# An antibody Fv against a bacterial winged helix domain

The surface this antibody covered was a patch of nonpolar and aromatic helix side chains, bordered by an acidic loop, a strand and the N-terminus. It belonged to a bacterial winged helix-turn-helix domain-containing protein.

Target sequence: MHMKTGEMAGEIWQALSSKGPLTLSTLMNETEEDYTVLLMGLGWLLREDKIKVEKKGKAWSISLK

Starting Fv: VH: QVQLVQSGAEVKKPGSSVKVSCKASGGTSGLSYDSWVRQAPGQGLEWMGWIMITLNVANYAQKFQGRVIITADESSNTAYMELNSLKSEDTAVYYCAKIIYTFFFSGGKLNSNIRSIWGQGTMVTVSS VL: DIVLTQTPLSLPVSLGDQASISCRSSQSLVDSFGNTQLHWYLQKPGQSPKLLIYKVSNRASGVPDRFSGSGSGTDFTLKISRVEAEDLGVYFCSQTDKKFRETFGAGTKLELK

Modelled complex:
């Protein structure tokens, strides 16, 4: 079921492309998907070197590379 | 190999607060979070909330929203649960539990093994 | 809002009996990957709960094969083929939703007649 993870990765990528950087809390709070799907989609993008994850204060910020 | 050790029993007065610690020894791989569950004497299990220590993200049961604060110290691998405005009904054993998902593919589907590791419990007694 | 209803609440047995405990969910527990997030815990007297069965039918490490879980839809069953003294205690079903929020059944006390 990498297809569902890939679809989530695409949705995350498009959200970052249109809205700019987002926090992990925002993504988790707003998603209608299982947290496992969201976190795997993020992991997919990290593995493909498509995003960077930075700690800014106490929040984790996610942005496109 | 993960063990959870909780802080000792506490006796509290109504209106006060309690903060229970849960220190993990040993590491985990995969996705994990620390769950807080309480059990009043002779009663069942009641979920209070969870925290993902490494991500500093917490979620709370609606019943406890506004009274419970779950935090963590990443450097000591310790989670904390603070319950405010204590009432006699809050007398219970408070447990922390680490839930660990290990993901793998089998038959073209995403699967998981789940481990659930519980601390020894912390008795909190609220009496006047 | 997921409610888990366990029956019976008390189950008196003799050692060697087969035991069966039911858990019914108010709604589907199937996640986005098709996994059913229904689990069973055993709490022995004076101890913390311990995971017994996860995702309906998977035995946790070290759990004897006399324990089996089954179910579909919203109806789930834990069976013990031959009850031993070490099996006595309170059995809880639980669920984990898409945001890792947990719900527990009220528990079933397995006790000697």
């Amino acid at each position: 079921m990498h297809m569902k993870t890939g679809e989530m990765a695409g949705e995350i990528w498009q959200a970052l492309s249109s809205k700019g950087p987002l926090t992990l809390s925002t993504l988790m709070n707003e998603t209608e998907e299982d947290y496992t799907v969201l976190l795997m989609g993020l992991g997919w993008l990290l593995r493909e070197d498509k995003i960077k994850v930075e700690k800014k204060g106490k929040a984790w910020s996610i942005s496109l590379k | 190999q993960v063990q959870l050790v909780q802080s000792g029993a506490e006796v509290k007065k109504p209106g006060s607060s309690v903060k229970v610690s849960c220190k993990a020894s040993g590491g985990t791989s995969g996705l994990s979070y620390d769950s807080w569950v309480r059990q009043a004497p002779g009663q069942g299990l009641e979920w209070m909330g969870w925290i993902m220590i490494t991500l500093n993200v917490a979620n709370y049961a609606q019943k406890f929203q506004g009274r419970v604060i779950i935090t963590a110290d990443e450097s000591s691998n310790t989670a904390y649960m603070e319950l405010n405005s204590l009432k006699s009904e809050d007398t219970a054993v408070y447990y922390c539990a680490k839930i660990i998902y290990t993901f793998f593919f089998s038959g073209g589907k995403l699967n998981s093994n789940i481990r659930s590791i519980w601390g020894q419990g912390t008795m909190v007694t609220v009496s006047s | 809002d997921i409610v888990l209803t366990q029956t019976p609440l008390s189950l008196p047995v003799s050692l060697g009996d087969q035991a069966s405990i039911s858990c019914r969910s108010s709604q589907s527990l199937v996640d986005s990957f098709g996994n059913t997030q229904l689990h069973w815990y055993l709490q022995k007297p004076g101890q913390s709960p311990k995971l017994l069965i996860y995702k309906v039918s998977n035995r946790a490490s070290g759990v004897p094969d006399r324990f089996s879980g089954s179910g579909s839809g919203t109806d789930f069953t834990l069976k013990i083929s031959r009850v031993e003294a070490e099996d006595l205690g309170v059995y809880f079903c639980s669920q984990t939703d898409k945001k890792f929020r947990e719900t527990f059944g009220a528990g079933t006390k397995l006790e000697l007649k």

Nothing here was measured: the complexes were computed, and every effect on binding was estimated from those models. Antibody residues carry H: or L: for the heavy or light chain and are numbered sequentially along each. Target residues have no prefix.

At the start, the heavy chain rested against L24, M28, Y35, T36, L39 and M40 and reached K55 and W60. The light chain covered the N-terminus and the stretch from E32 to V37. Each step was built on and compared with the baseline, the best design up to that point.

## Aromatic side chains around T36

Step 1 paired H:L55F with L:F33Y, and predicted affinity stayed about level. In CDR-H2, the phenylalanine kept the leucine's contact with L24 and extended to W60. In CDR-L1, the tyrosine still lay against T36 and V37, traded M1 for H2 and formed a hydrogen bond to T5. The added contacts brought no clear gain, and neither mutation was kept.

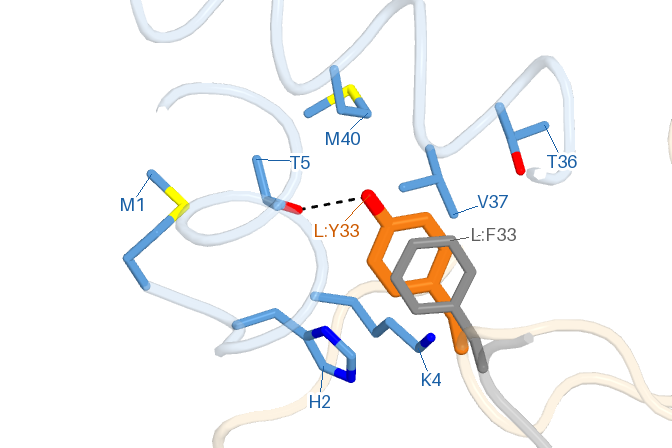
L:F33Y near T5, T36 and V37, with the old side chain in gray, the new one in orange and target residues in blue. Only one of the repeated predictions is pictured each time, with dashes for its possible hydrogen bonds; a bond that most other predictions lack is treated as absent in the text.

Step 2, H:F103W in CDR-H3, also left the prediction essentially unchanged. Tryptophan leaned on T36 as phenylalanine had, while L:F100 lost its own contact with that threonine. The larger ring seemed to fit without adding anything, so the baseline stood.

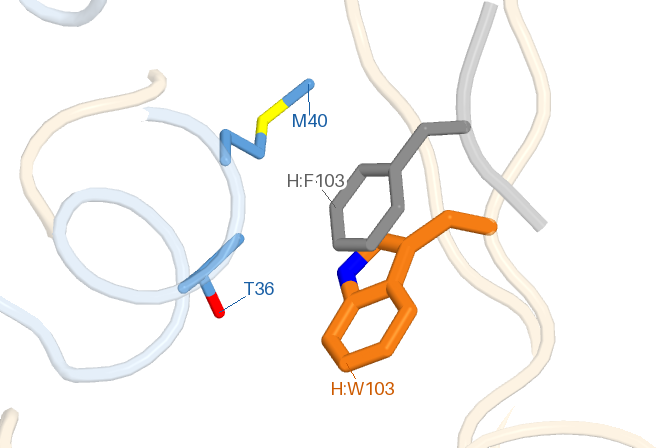
H:F103W beside T36 and M40.

Step 3 combined L:F33Y with L:F100Y, and predicted affinity rose. L:Y33 again bonded to T5. In CDR-L3, L:F100 had packed against Y35 and T36; the tyrosine stayed on Y35 and formed hydrogen bonds to the side chain and backbone of T36. Tyrosine plausibly suited these sites because it offers both a ring for packing and a hydroxyl for a nearby threonine. Comparison with step 1 hinted that L:Y100 mattered, though this mutation was not tested alone. Both tyrosines entered the baseline.

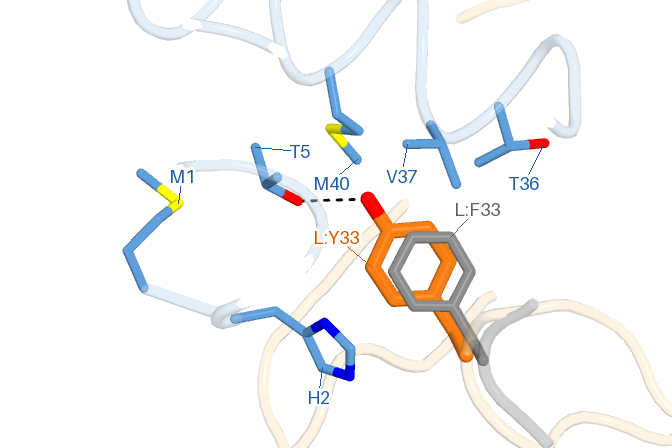
L:F33Y among M1, H2, T5, T36, V37 and M40.

With H:F103L and L:Y33F, step 4 came out behind in the prediction. H:F103 had been covering T36 and M40, whereas leucine only grazed T36. Removing the hydroxyl at L:33 cost the bond to T5, and H:L31 lost contact with L39. New contacts from H:V57 to L24 and from L:K99 to the N29 backbone evidently did not compensate. Either mutation could have been responsible, and both were dropped.

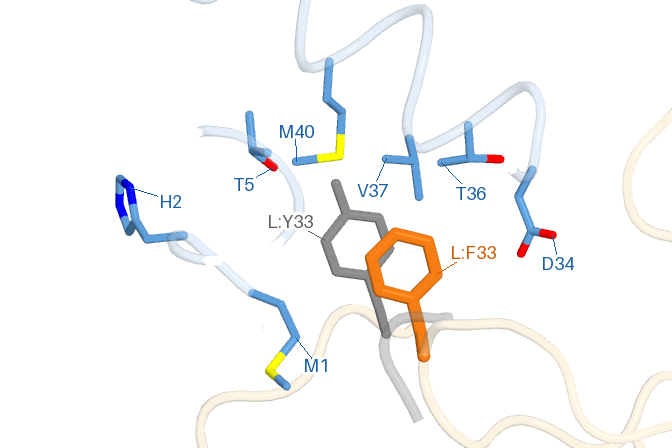
L:Y33F near M1, H2, T5, T36 and V37.

## The acidic loop and the W60 edge

Step 5 introduced L:S32K, which was expected to reduce affinity sharply. The serine in CDR-L1 had sat against K4 and hydrogen-bonded to D34, including through the backbone. Lysine might seem a natural partner for an acidic loop, but the variant could not be placed on the target reliably. Perhaps the long side chain did not fit, or its charge was unwelcome beside K4. Serine stayed.

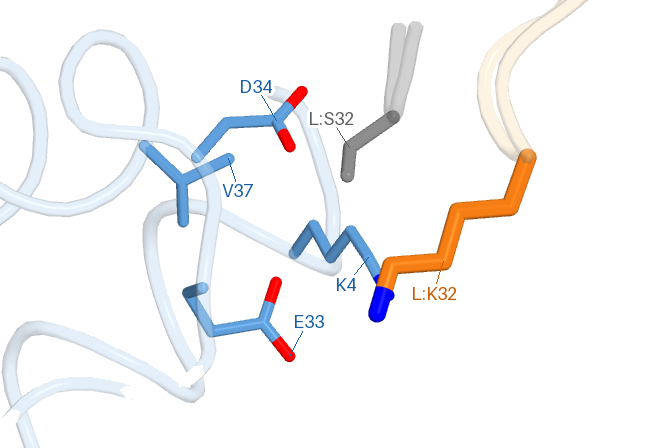
L:S32K laid onto the earlier design's pose, with K4, E33, D34 and V37.

Step 6 made H:T54D, H:L55F and H:K109D together, giving what was expected to be a stronger binder. In CDR-H2, H:D54 preserved the threonine's backbone hydrogen bond with W60, and H:F55 added W60 to its packing against L24. Position H:109 in CDR-H3 had no consistent contact before or after. The extra aromatic packing may have helped, but it had brought no clear gain in step 1, so the shift toward negative charge may also have contributed. All three mutations were carried forward.

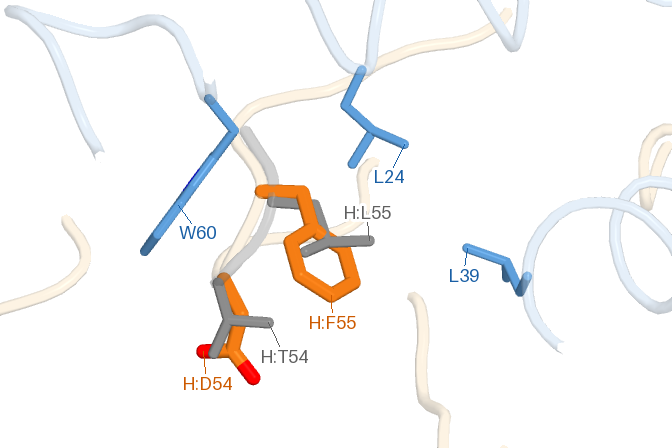
H:L55F and H:T54D beside L24, L39 and W60.

## The stretch from E33 to V37

In step 7, H:F103Y, L:S32A and L:Y33E sent predicted affinity steeply down. No dependable pose emerged, leaving only the old contacts to reason from. Alanine lacked the hydroxyl of a serine that had bonded to E33 and D34. Glutamate replaced a ring lying on H2, T36 and V37 with a negative charge near an acidic loop. The effect of adding a hydroxyl to H:F103, against T36 and M40, could not be separated from these changes. None was retained.

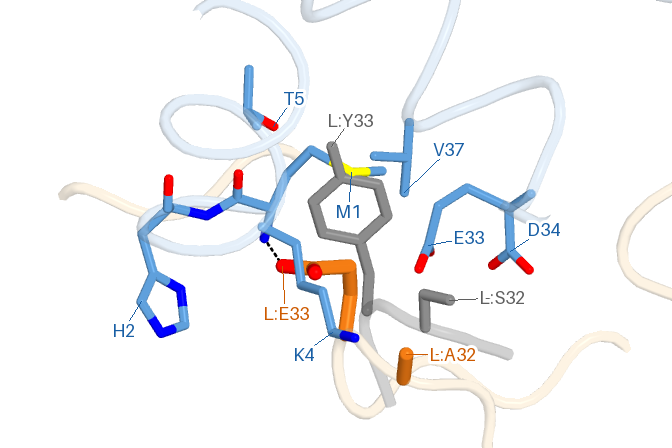
L:Y33E and L:S32A with H2, K4, T5, E33, D34 and V37.

L:Y100V, alone in step 8, was expected to make a much weaker binder. The tyrosine had packed against Y35 and bonded to T36, and the valine variant had no convincing placement. A short, branched side chain probably could not span that surface, and it had no hydroxyl to offer. The baseline kept its tyrosine.

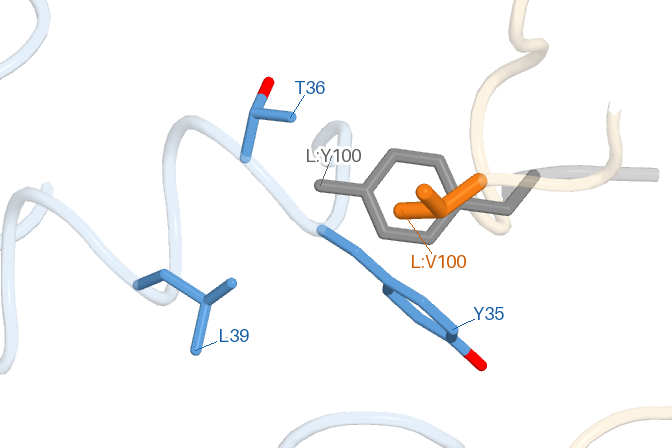
L:Y100V beside Y35, T36 and L39.

## CDR-H3 near the target's N-terminus

Step 9 made the conservative mutation H:L110I and came out ahead in the prediction. Leucine had rested on M40, while isoleucine merely brushed T5, so its own contacts did not explain the gain. However, L:Y33 now also packed against K4 and M40. The different branching may have left room for that tyrosine to settle more fully onto the target. This design became the baseline.

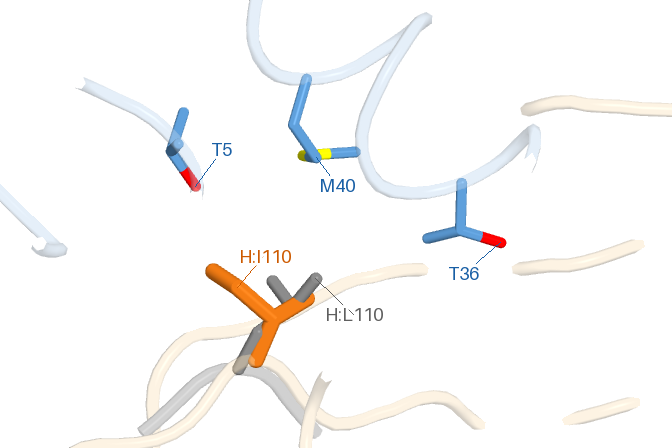
H:L110I with T5, T36 and M40.

Step 10, H:G108K, made little difference to predicted affinity. Glycine had been in marginal contact with H2, and the variant formed a backbone hydrogen bond to it. The lysine side chain apparently found no partner of its own, and the mutation was not adopted.

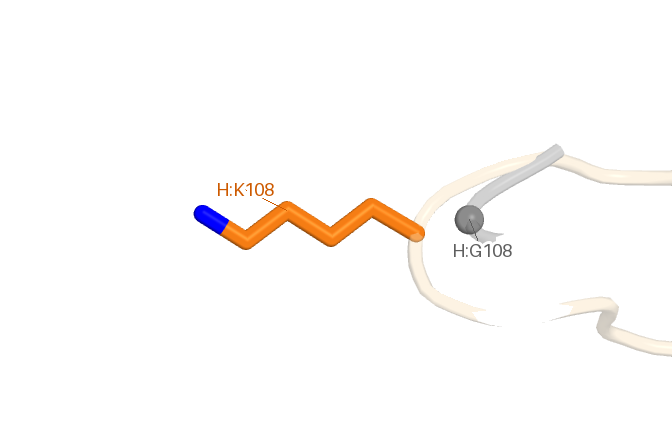
H:G108K, with no target residue close enough to be drawn.

## The light-chain tyrosines and their surroundings

Predicted affinity fell in step 11, which joined H:N56D to L:Y33I. Position H:56 in CDR-H2 only skimmed K58 with either residue, so the new charge produced no salt bridge. L:Y33 had spread across H2, K4, T36, V37 and M40 while bonding to T5, but isoleucine made just glancing contact with D34, T36 and V37. That lost coverage was the likelier cause, and the pair was discarded.

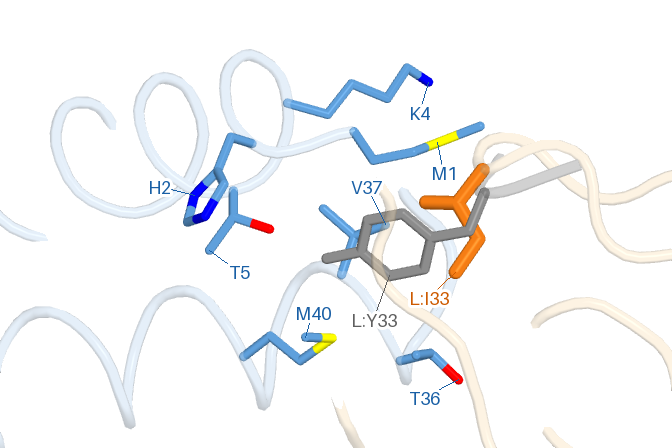
L:Y33I among H2, K4, T5, T36, V37 and M40.

Step 12 restored the starting residues through H:F55L, L:Y33F and L:Y100F, and was expected to reduce affinity. H:L55 held L24 but no longer reached W60. L:F33 kept T36, V37 and M40 while losing H2, K4 and the bond to T5. L:F100 packed on Y35 and T36 without a hydrogen bond. This was consistent with the hydroxyls being useful, although the mutations could not be weighed separately. The baseline was unchanged.

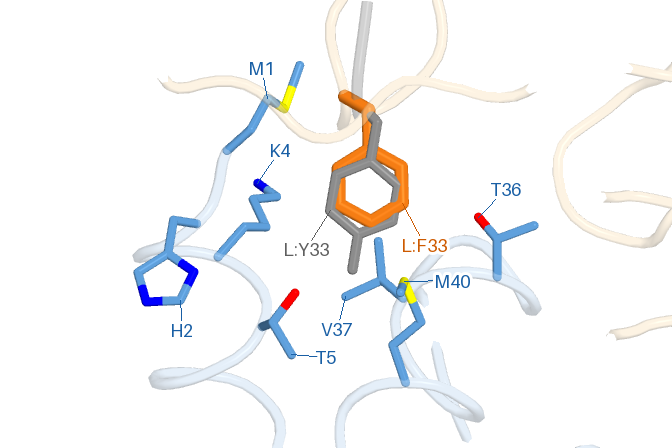
L:Y33F with H2, K4, T5, T36, V37 and M40.

Step 13, L:Y33I with L:Y100Q, finished far behind in the prediction. Isoleucine packed against K4, V37 and M40 but gave up H2, T5 and T36. Glutamine lost Y35 and scarcely reached T36, suggesting that a polar group could not substitute for the ring. H:M52 also came away from M28, and H:F103 from T36, as though the wider interface had loosened. Neither mutation was kept.

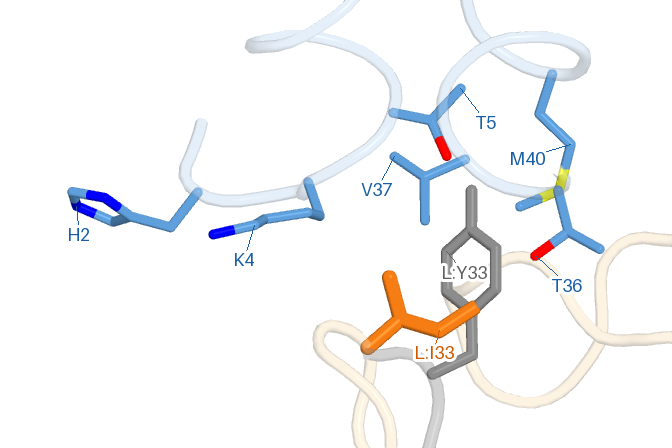
L:Y33I near H2, K4, T5, T36, V37 and M40.

For step 14, H:L31W, L:S32G and L:Y33R produced a large drop in predicted affinity. In CDR-H1, tryptophan packed against L39 just as leucine had. Glycine lost the serine's bonds to E33 and D34, and arginine retained only K4, a like-charged neighbour, from the tyrosine's broad footprint. The contacts pointed to CDR-L1 as the probable source of the loss, and all three mutations were set aside.

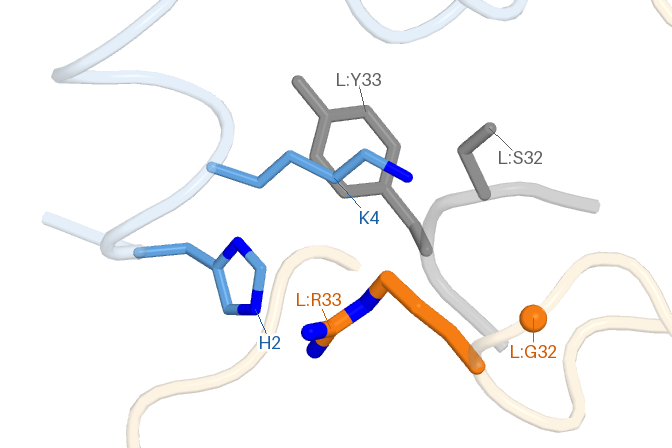
L:Y33R and L:S32G near H2 and K4, with the old binder laid onto the new pose.

Step 15 tried L:Y100D, and predicted affinity fell heavily. The tyrosine's packing on Y35 and bond to T36 gave way to a model with no trustworthy pose. Aspartate can accept hydrogen bonds, but it was probably too short and too costly to bury against this aromatic surface. It was not kept.

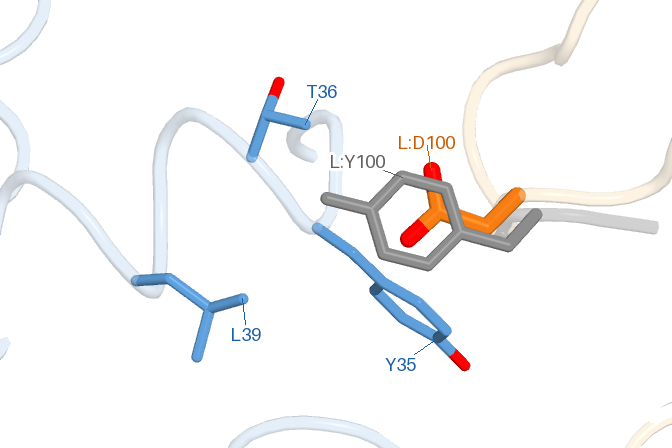
L:Y100D beside Y35, T36 and L39.

## What this surface asks of a binder

The best design was the one from step 9, carrying H:T54D, H:L55F, H:K109D, H:L110I, L:F33Y and L:F100Y.

Final Fv: VH: QVQLVQSGAEVKKPGSSVKVSCKASGGTSGLSYDSWVRQAPGQGLEWMGWIMIDFNVANYAQKFQGRVIITADESSNTAYMELNSLKSEDTAVYYCAKIIYTFFFSGGDINSNIRSIWGQGTMVTVSS VL: DIVLTQTPLSLPVSLGDQASISCRSSQSLVDSYGNTQLHWYLQKPGQSPKLLIYKVSNRASGVPDRFSGSGSGTDFTLKISRVEAEDLGVYFCSQTDKKYRETFGAGTKLELK

It was expected to be a much stronger binder than the starting Fv, though confidence in its modelled interface was only moderate. In that model, H:D109 also formed a hydrogen bond to H2.

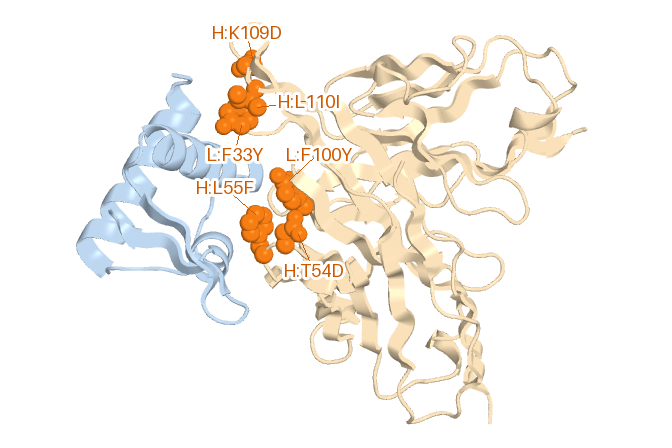
The final complex, with the target in pale blue, the binder in pale orange and side chains that differ from the start as orange spheres.

The predictions favored a light-chain core of two tyrosines and a small polar residue. L:Y100 supplied a ring against Y35 and a hydroxyl for T36, L:Y33 covered the patch around V37 and M40 while bonding to T5, and L:S32 engaged E33 and D34.

On the heavy chain, they favored an aromatic residue at H:103 over T36, isoleucine over leucine at H:110 and, less certainly, phenylalanine at H:55 against L24 and W60. The contacts of H:W50 with Y35, H:M52 with M28, H:E74 with K55 and L:K98 with E32, D34 and Y35 were present at both start and finish, but those positions were never varied.

The clearest things to avoid, by these predictions, were lysine at L:32 and valine or aspartate at L:100. Designs with a nonaromatic residue at L:33 also fell behind, always alongside other mutations. Near the acidic loop, well-fitted rings and hydroxyls appeared to count for more than added charge.